Client: A phenylalanine, the only one in the chain, sits on a helix in the site I am interested in. The target is a four-helix bundle copper-binding protein from Bacillaceae, possibly one domain of it, and the binder is a nanobody.

Target: MRHQSSSILVKANLLEECMNAFKYAAEVVEKGSHMKDELCLSCAEVCRTSAEECLLLTGSKEDPVYRMCLEYADLCEGLRHYVTEPKRRTGMRRSG

Starting nanobody: EVQLVESGGGLVQAGGSLRLSCVASGIIDRSTPMAWYRQPPGNERDWVATIVGGVTIFADSVKGRFTVSRDNAKNTLYLQMNSLEPEDTATYYCWDFDRQIWGQGTLVTVSS

Consultant: That is target F22. Both chains are numbered sequentially, without an antibody numbering scheme. All structures and outcomes here come from computation, not experiment. Each trial mutates the template, meaning the best binder so far. At first that is your starting nanobody, which has no reliably predicted pose.

Client: The first trial is T56H, in CDR2. Is it an upgrade?

Consultant: No, a predicted downgrade. Neither threonine nor histidine gives a dependable pose, so there are no contacts to explain why.

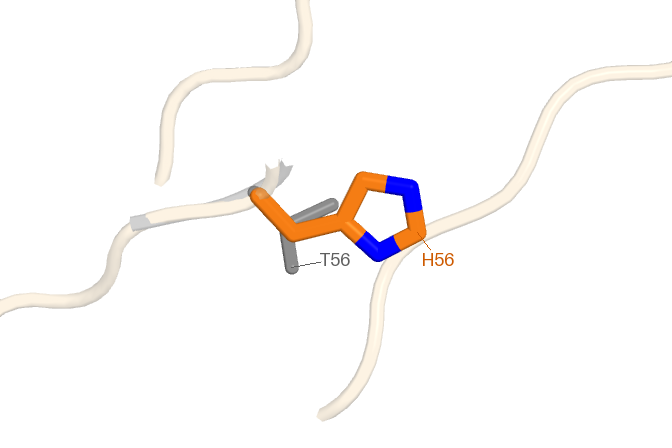
T56H, with the old binder laid onto the new pose and no target residue close enough to draw; close-ups show the old side chain gray, the new one orange and target residues blue. Only one of the repeated predictions is pictured each time, with dashes for its possible hydrogen bonds; a bond that most other predictions lack is treated as absent in the text.

Client: Would V55Y, next door, make a stronger or a weaker candidate?

Consultant: Weaker, the prediction suggests. A small branched side chain becomes a large aromatic one, but the binder's placement stays uncertain, so I cannot point to a particular clash.

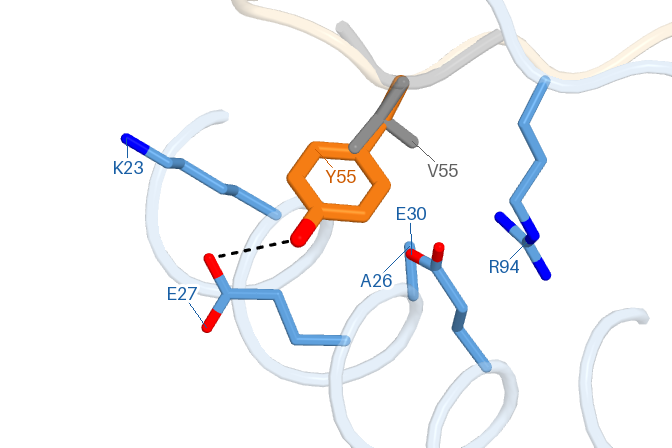
V55Y near target K23, A26, E27, E30 and R94, with the old binder laid onto the new pose.

Client: Suppose I say T56S would impair recognition of the target. True?

Consultant: Not true; predicted recognition stays about steady. Serine keeps threonine's hydroxyl and drops its methyl group. The pose remains unresolved, and the template stays.

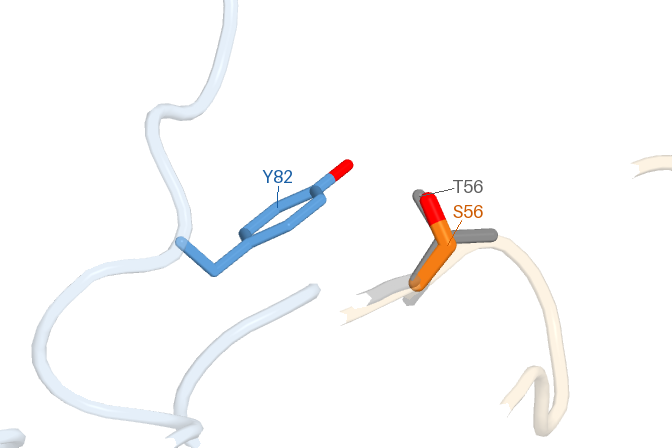
T56S near target Y82.

Client: What would you anticipate from the same exchange earlier in CDR2, T50S?

Consultant: A decline in predicted binding. The methyl group may matter more here, though without a trustworthy pose I cannot say what it touches.

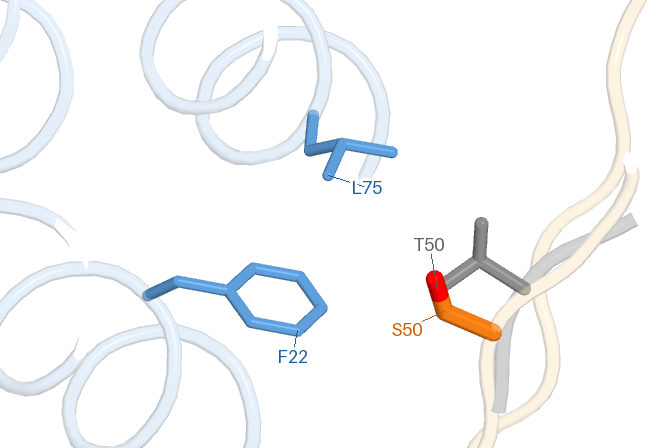
T50S near target F22 and L75.

Client: Which better describes G53E, also in CDR2: a stronger binder than the template, or a weaker one?

Consultant: A weaker one, as modelled. Glutamate adds a negative charge and restricts a flexible backbone. With both versions lacking a settled pose, the cause is open.

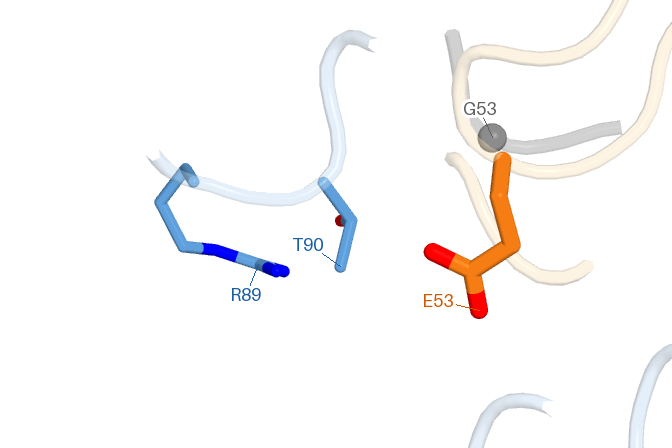
G53E near target R89 and T90, with the old binder laid onto the new pose.

Client: How would T56M change engagement with the target?

Consultant: It strengthens predicted engagement, and becomes the template. A credible pose now appears, in which binder M56 packs against target V83 and T84 and forms a backbone-to-backbone hydrogen bond with V83. A long, flexible, nonpolar side chain may settle against that stretch in a way threonine, serine and histidine cannot.

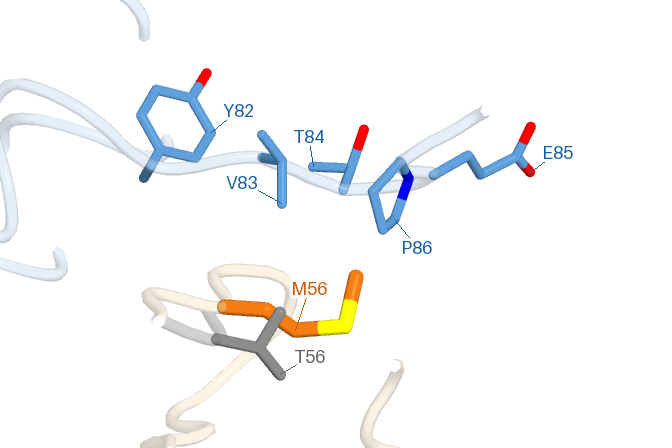
T56M near target Y82, V83, T84, E85 and P86.

Client: Moving to CDR1, is P33N an upgrade?

Consultant: No, a large predicted downgrade. Binder P33 rests against target K23, and with asparagine the pose becomes unreliable. Lysine has a long hydrocarbon stem beneath its charge, which probably suits a nonpolar neighbor better than an amide.

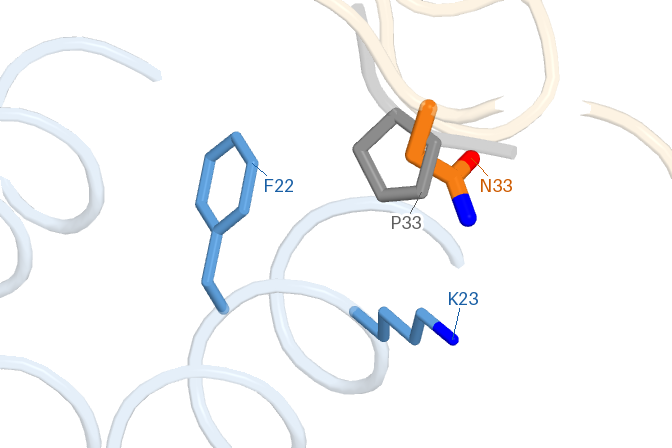
P33N near target F22 and K23, with the variant laid onto the earlier design's pose.

Client: Would M56A be a stronger or a weaker candidate?

Consultant: Much weaker, by the prediction. Methionine touches target V83 and T84, whereas alanine leaves no dependable pose. Alanine could make the same backbone hydrogen bond, so the methionine side chain seems to be what holds this arrangement together.

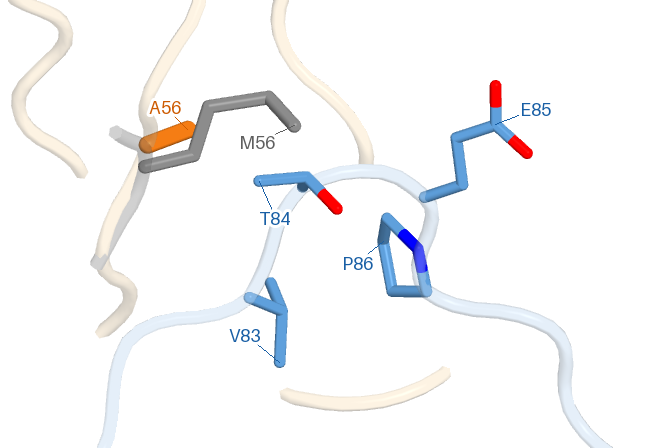
M56A near target V83, T84, E85 and P86, with the variant laid onto the earlier design's pose.

Client: Say I claim that G53F would impair recognition. True?

Consultant: Not true; modelled recognition is about the same. Glycine only grazes target E30, while phenylalanine lies against target A26, E27 and E30. That largely acidic surface may offer an aromatic ring little reward. Extra contact need not mean improvement, and the template keeps glycine.

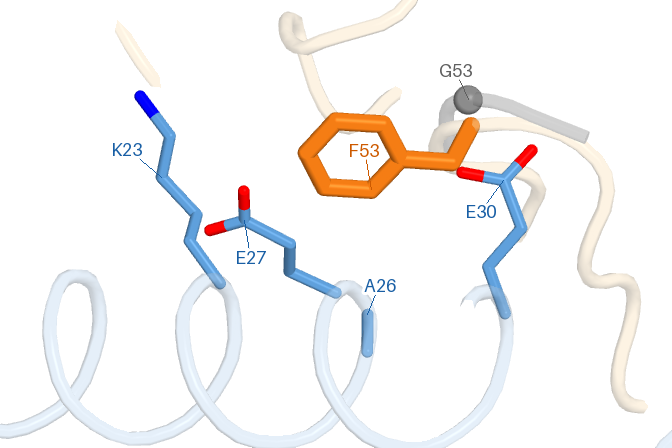
G53F near target K23, A26, E27 and E30.

Client: What outcome would you anticipate for D98L, in CDR3?

Consultant: A steep decline in predicted binding. Binder D98 forms a salt bridge with target K23. Leucine is roughly similar in shape but uncharged, and the pose loses its certainty, which suggests that the charge pair is an anchor.

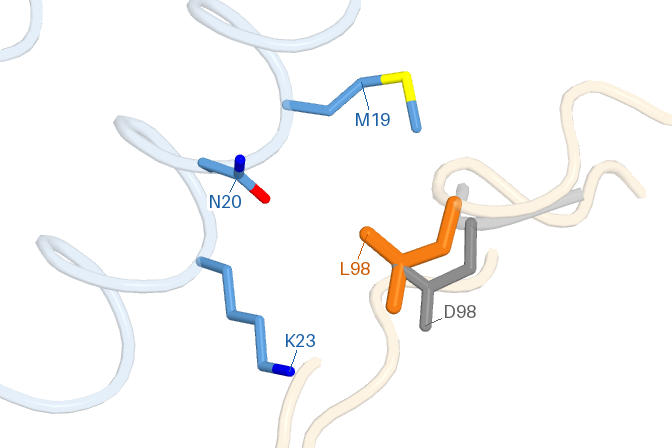
D98L near target M19, N20 and K23.

Client: Back in CDR2, is G54V a stronger binder than the template, or a weaker one?

Consultant: A far weaker one, as computed. The backbone of binder G54 hydrogen-bonds to target E30, and with valine no convincing pose remains. The loop may need glycine's small size or backbone freedom to present that bond.

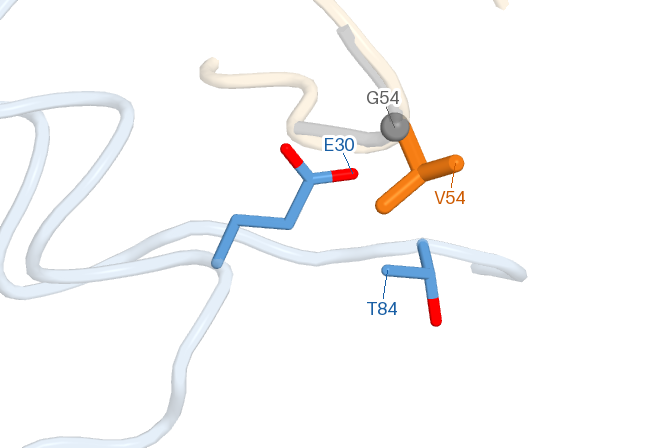
G54V near target E30 and T84, with the variant laid onto the earlier design's pose.

Client: How would P33I change engagement?

Consultant: It strengthens modelled engagement, and is carried forward. Isoleucine keeps proline's contact with target K23 and also reaches target F22. Elsewhere, the backbone of binder S31 gains a hydrogen bond to K23 and binder F97 meets target M68, while binder V52 leaves target A26. Taken with the asparagine result, this suggests the position wants nonpolar bulk.

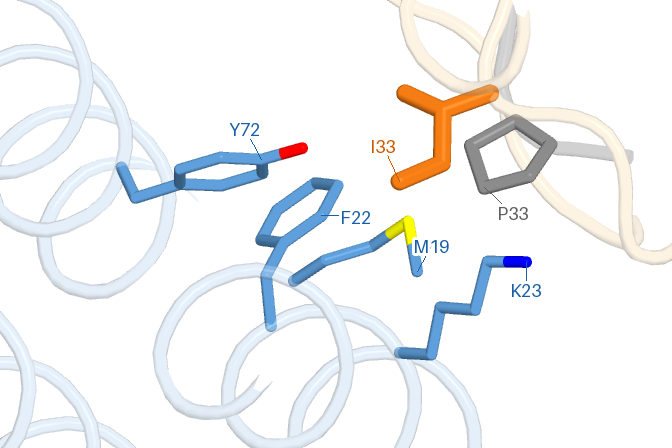
P33I near target M19, F22, K23 and Y72.

Client: Is R30N, in CDR1, an upgrade?

Consultant: No, a predicted downgrade. Binder R30 makes a salt bridge with target E30, whereas the shorter, neutral asparagine finds no steady partner. The pose shifts: binder V52 leaves target F22, and binder M56 trades its bond to V83 and packing on T84 for a backbone bond to target Y82. Binder F97 gains target M19, but the new contacts apparently do not make up for the losses.

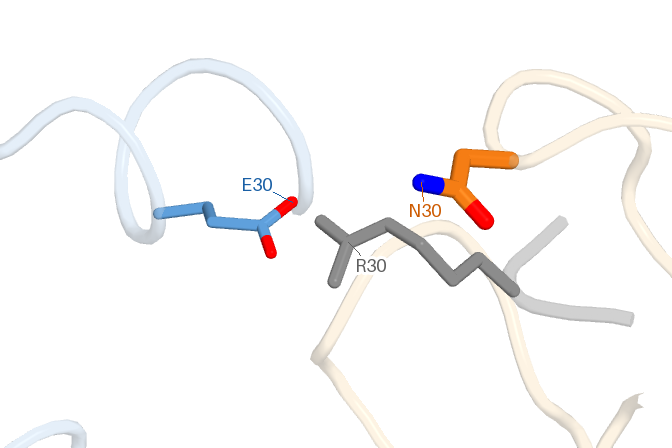
R30N near target E30.

Client: Would I57L, in CDR2, be a stronger or a weaker candidate?

Consultant: Stronger, the modelling suggests, and it joins the template. Isoleucine lies against target L75, G78, L79 and Y82; leucine keeps L75 and L79 and reaches F22. Branching farther from the backbone may fit this hydrophobic patch better.

The pose also moves. The backbone of binder G54 gains a bond to target Y82, binder M56 loses its bond to V83 and packing on T84, and binder F58 leaves V83. Those earlier contacts thus seem replaceable.

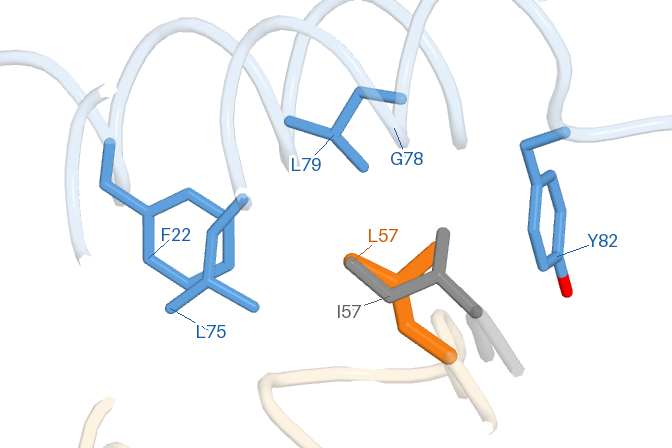
I57L near target F22, L75, G78, L79 and Y82.

Client: My next statement is that F97W, in CDR3, would impair recognition. True?

Consultant: True, predicted recognition is badly impaired. Phenylalanine packs against target M68, Y72 and L75, while tryptophan keeps only M68 and Y72. The larger ring may fit awkwardly, though the lost contact alone hardly explains so large a drop.

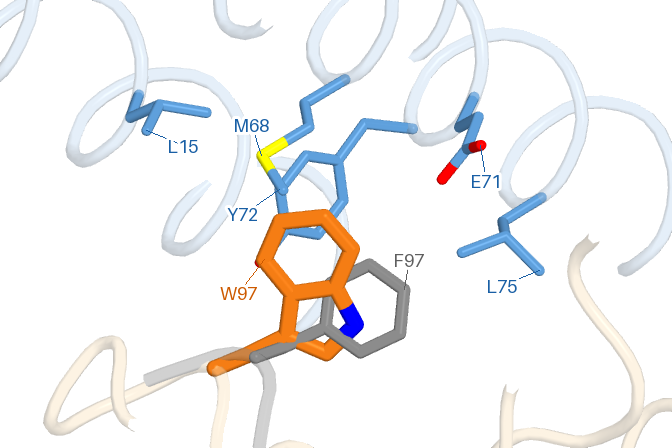
F97W near target L15, M68, E71, Y72 and L75.

Client: What would you anticipate from V52M, in CDR2?

Consultant: A sharp decline in computed binding. Methionine keeps valine's contact with target F22 and adds K23. However, binder T50 loses target F22 and L75, and the binder's framework Y37 stops packing on target E71. The longer side chain probably props the surfaces apart.

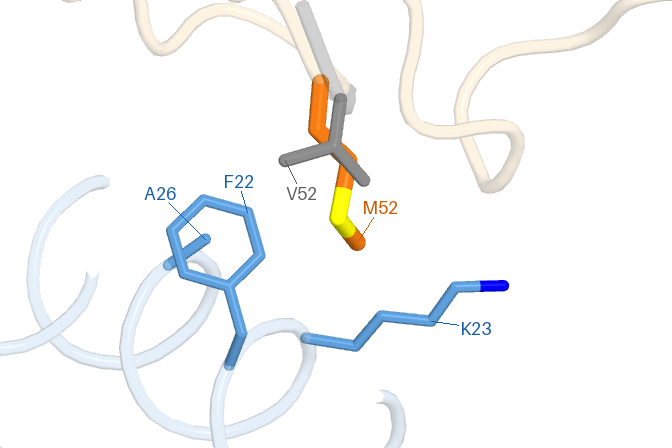
V52M near target F22, K23 and A26.

Client: Is S31E, in CDR1, a stronger binder than the template, or a weaker one?

Consultant: A much stronger one, as predicted, and it becomes the template. Serine and glutamate both hydrogen-bond to target K23 through the backbone, so the direct contact does not explain the gain. A negative charge near that lysine may help, but no salt bridge appears between them.

The pose shifts too. Binder I33 gains target M19, and the binder's framework E44 forms a salt bridge with target R67, though it also approaches the like-charged target E62. Binder T50 and F97 leave target L75, and binder V55 leaves target E30.

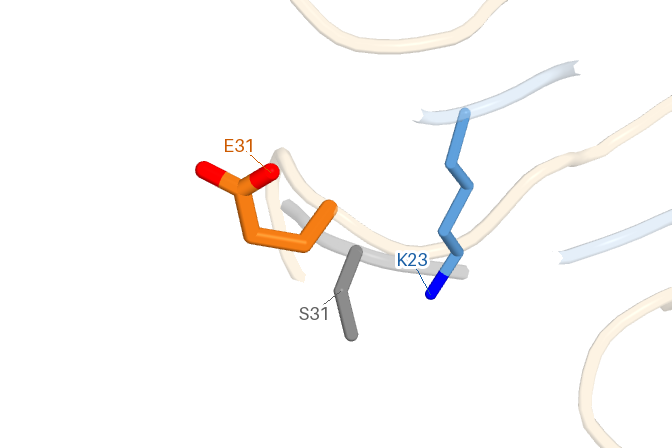
S31E near target K23.

Client: How would G54R change engagement?

Consultant: It greatly weakens predicted engagement. The backbone bonds to target E30 and Y82 survive, but the pose moves and CDR3 suffers: binder F97 loses target L15, and binder Q100 loses its packing and hydrogen bond at target A12. Given the valine result, a side chain here seems hard to accommodate. Nearby target arginines may also repel this one.

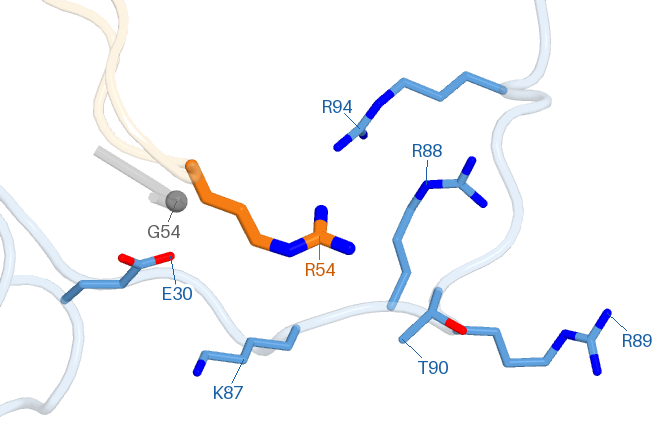
G54R near target E30, K87, R88, R89, T90 and R94.

Client: Is V55F an upgrade?

Consultant: No, a major predicted downgrade. Binder V55 sits against target A26 and Y82, and phenylalanine leaves the pose in doubt. Tyrosine also fared worse here in the starting design, so the space is probably too tight for an aromatic ring.

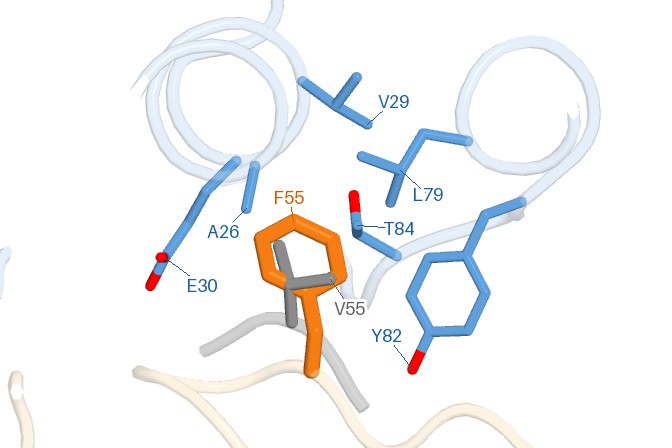
V55F near target A26, V29, E30, L79 and Y82.

Client: Which design is best overall?

Consultant: The one carrying S31E, P33I, T56M and I57L. It is predicted to bind far better than the start, with a confidently modelled interface.

Final nanobody: EVQLVESGGGLVQAGGSLRLSCVASGIIDRETIMAWYRQPPGNERDWVATIVGGVMLFADSVKGRFTVSRDNAKNTLYLQMNSLEPEDTATYYCWDFDRQIWGQGTLVTVSS

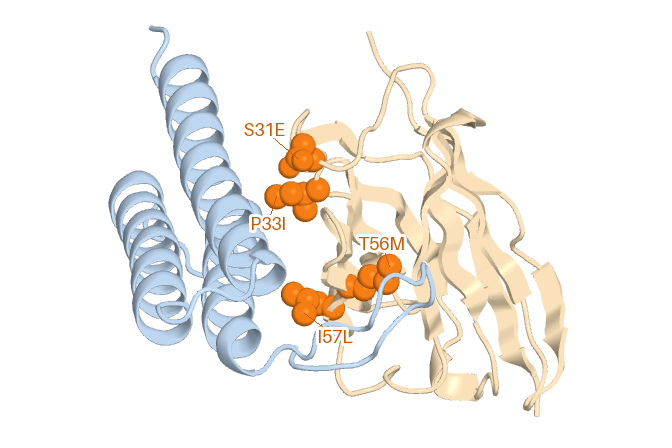
The whole final complex, with the target pale blue, the binder pale orange and the side chains that differ from the start as orange spheres.

Client: So what does this target want from a binder?

Consultant: The predictions favor well-fitted nonpolar side chains on its helical face. Target F22 is central, met by binder I33, T50, V52 and L57, with L57 also covering target L75, L79 and Y82. Binder F97 occupies the neighboring patch of target L15, C18, M19, M68 and Y72. The binder's framework Y37, W47 and W102 extend the contact over target M68, E71 and L75, although no trial varies them.

Around that core, the predictions favor complementary charges: binder D98 for target K23, and binder R30 for target E30. Glutamate is preferred to serine at binder position 31, for uncertain reasons. CDR2 does best with glycine at 54, bonding through its backbone to target E30 and Y82, and methionine at 56, although M56 ends up with only a backbone bond to Y82.

They argue against removing either of those salt bridges, placing a polar amide at binder position 33, trimming T50 or M56, or putting glutamate at 53. Above all, they disfavor added bulk at binder V52, G54, V55 and F97, where the compact residues already present appear to fit best.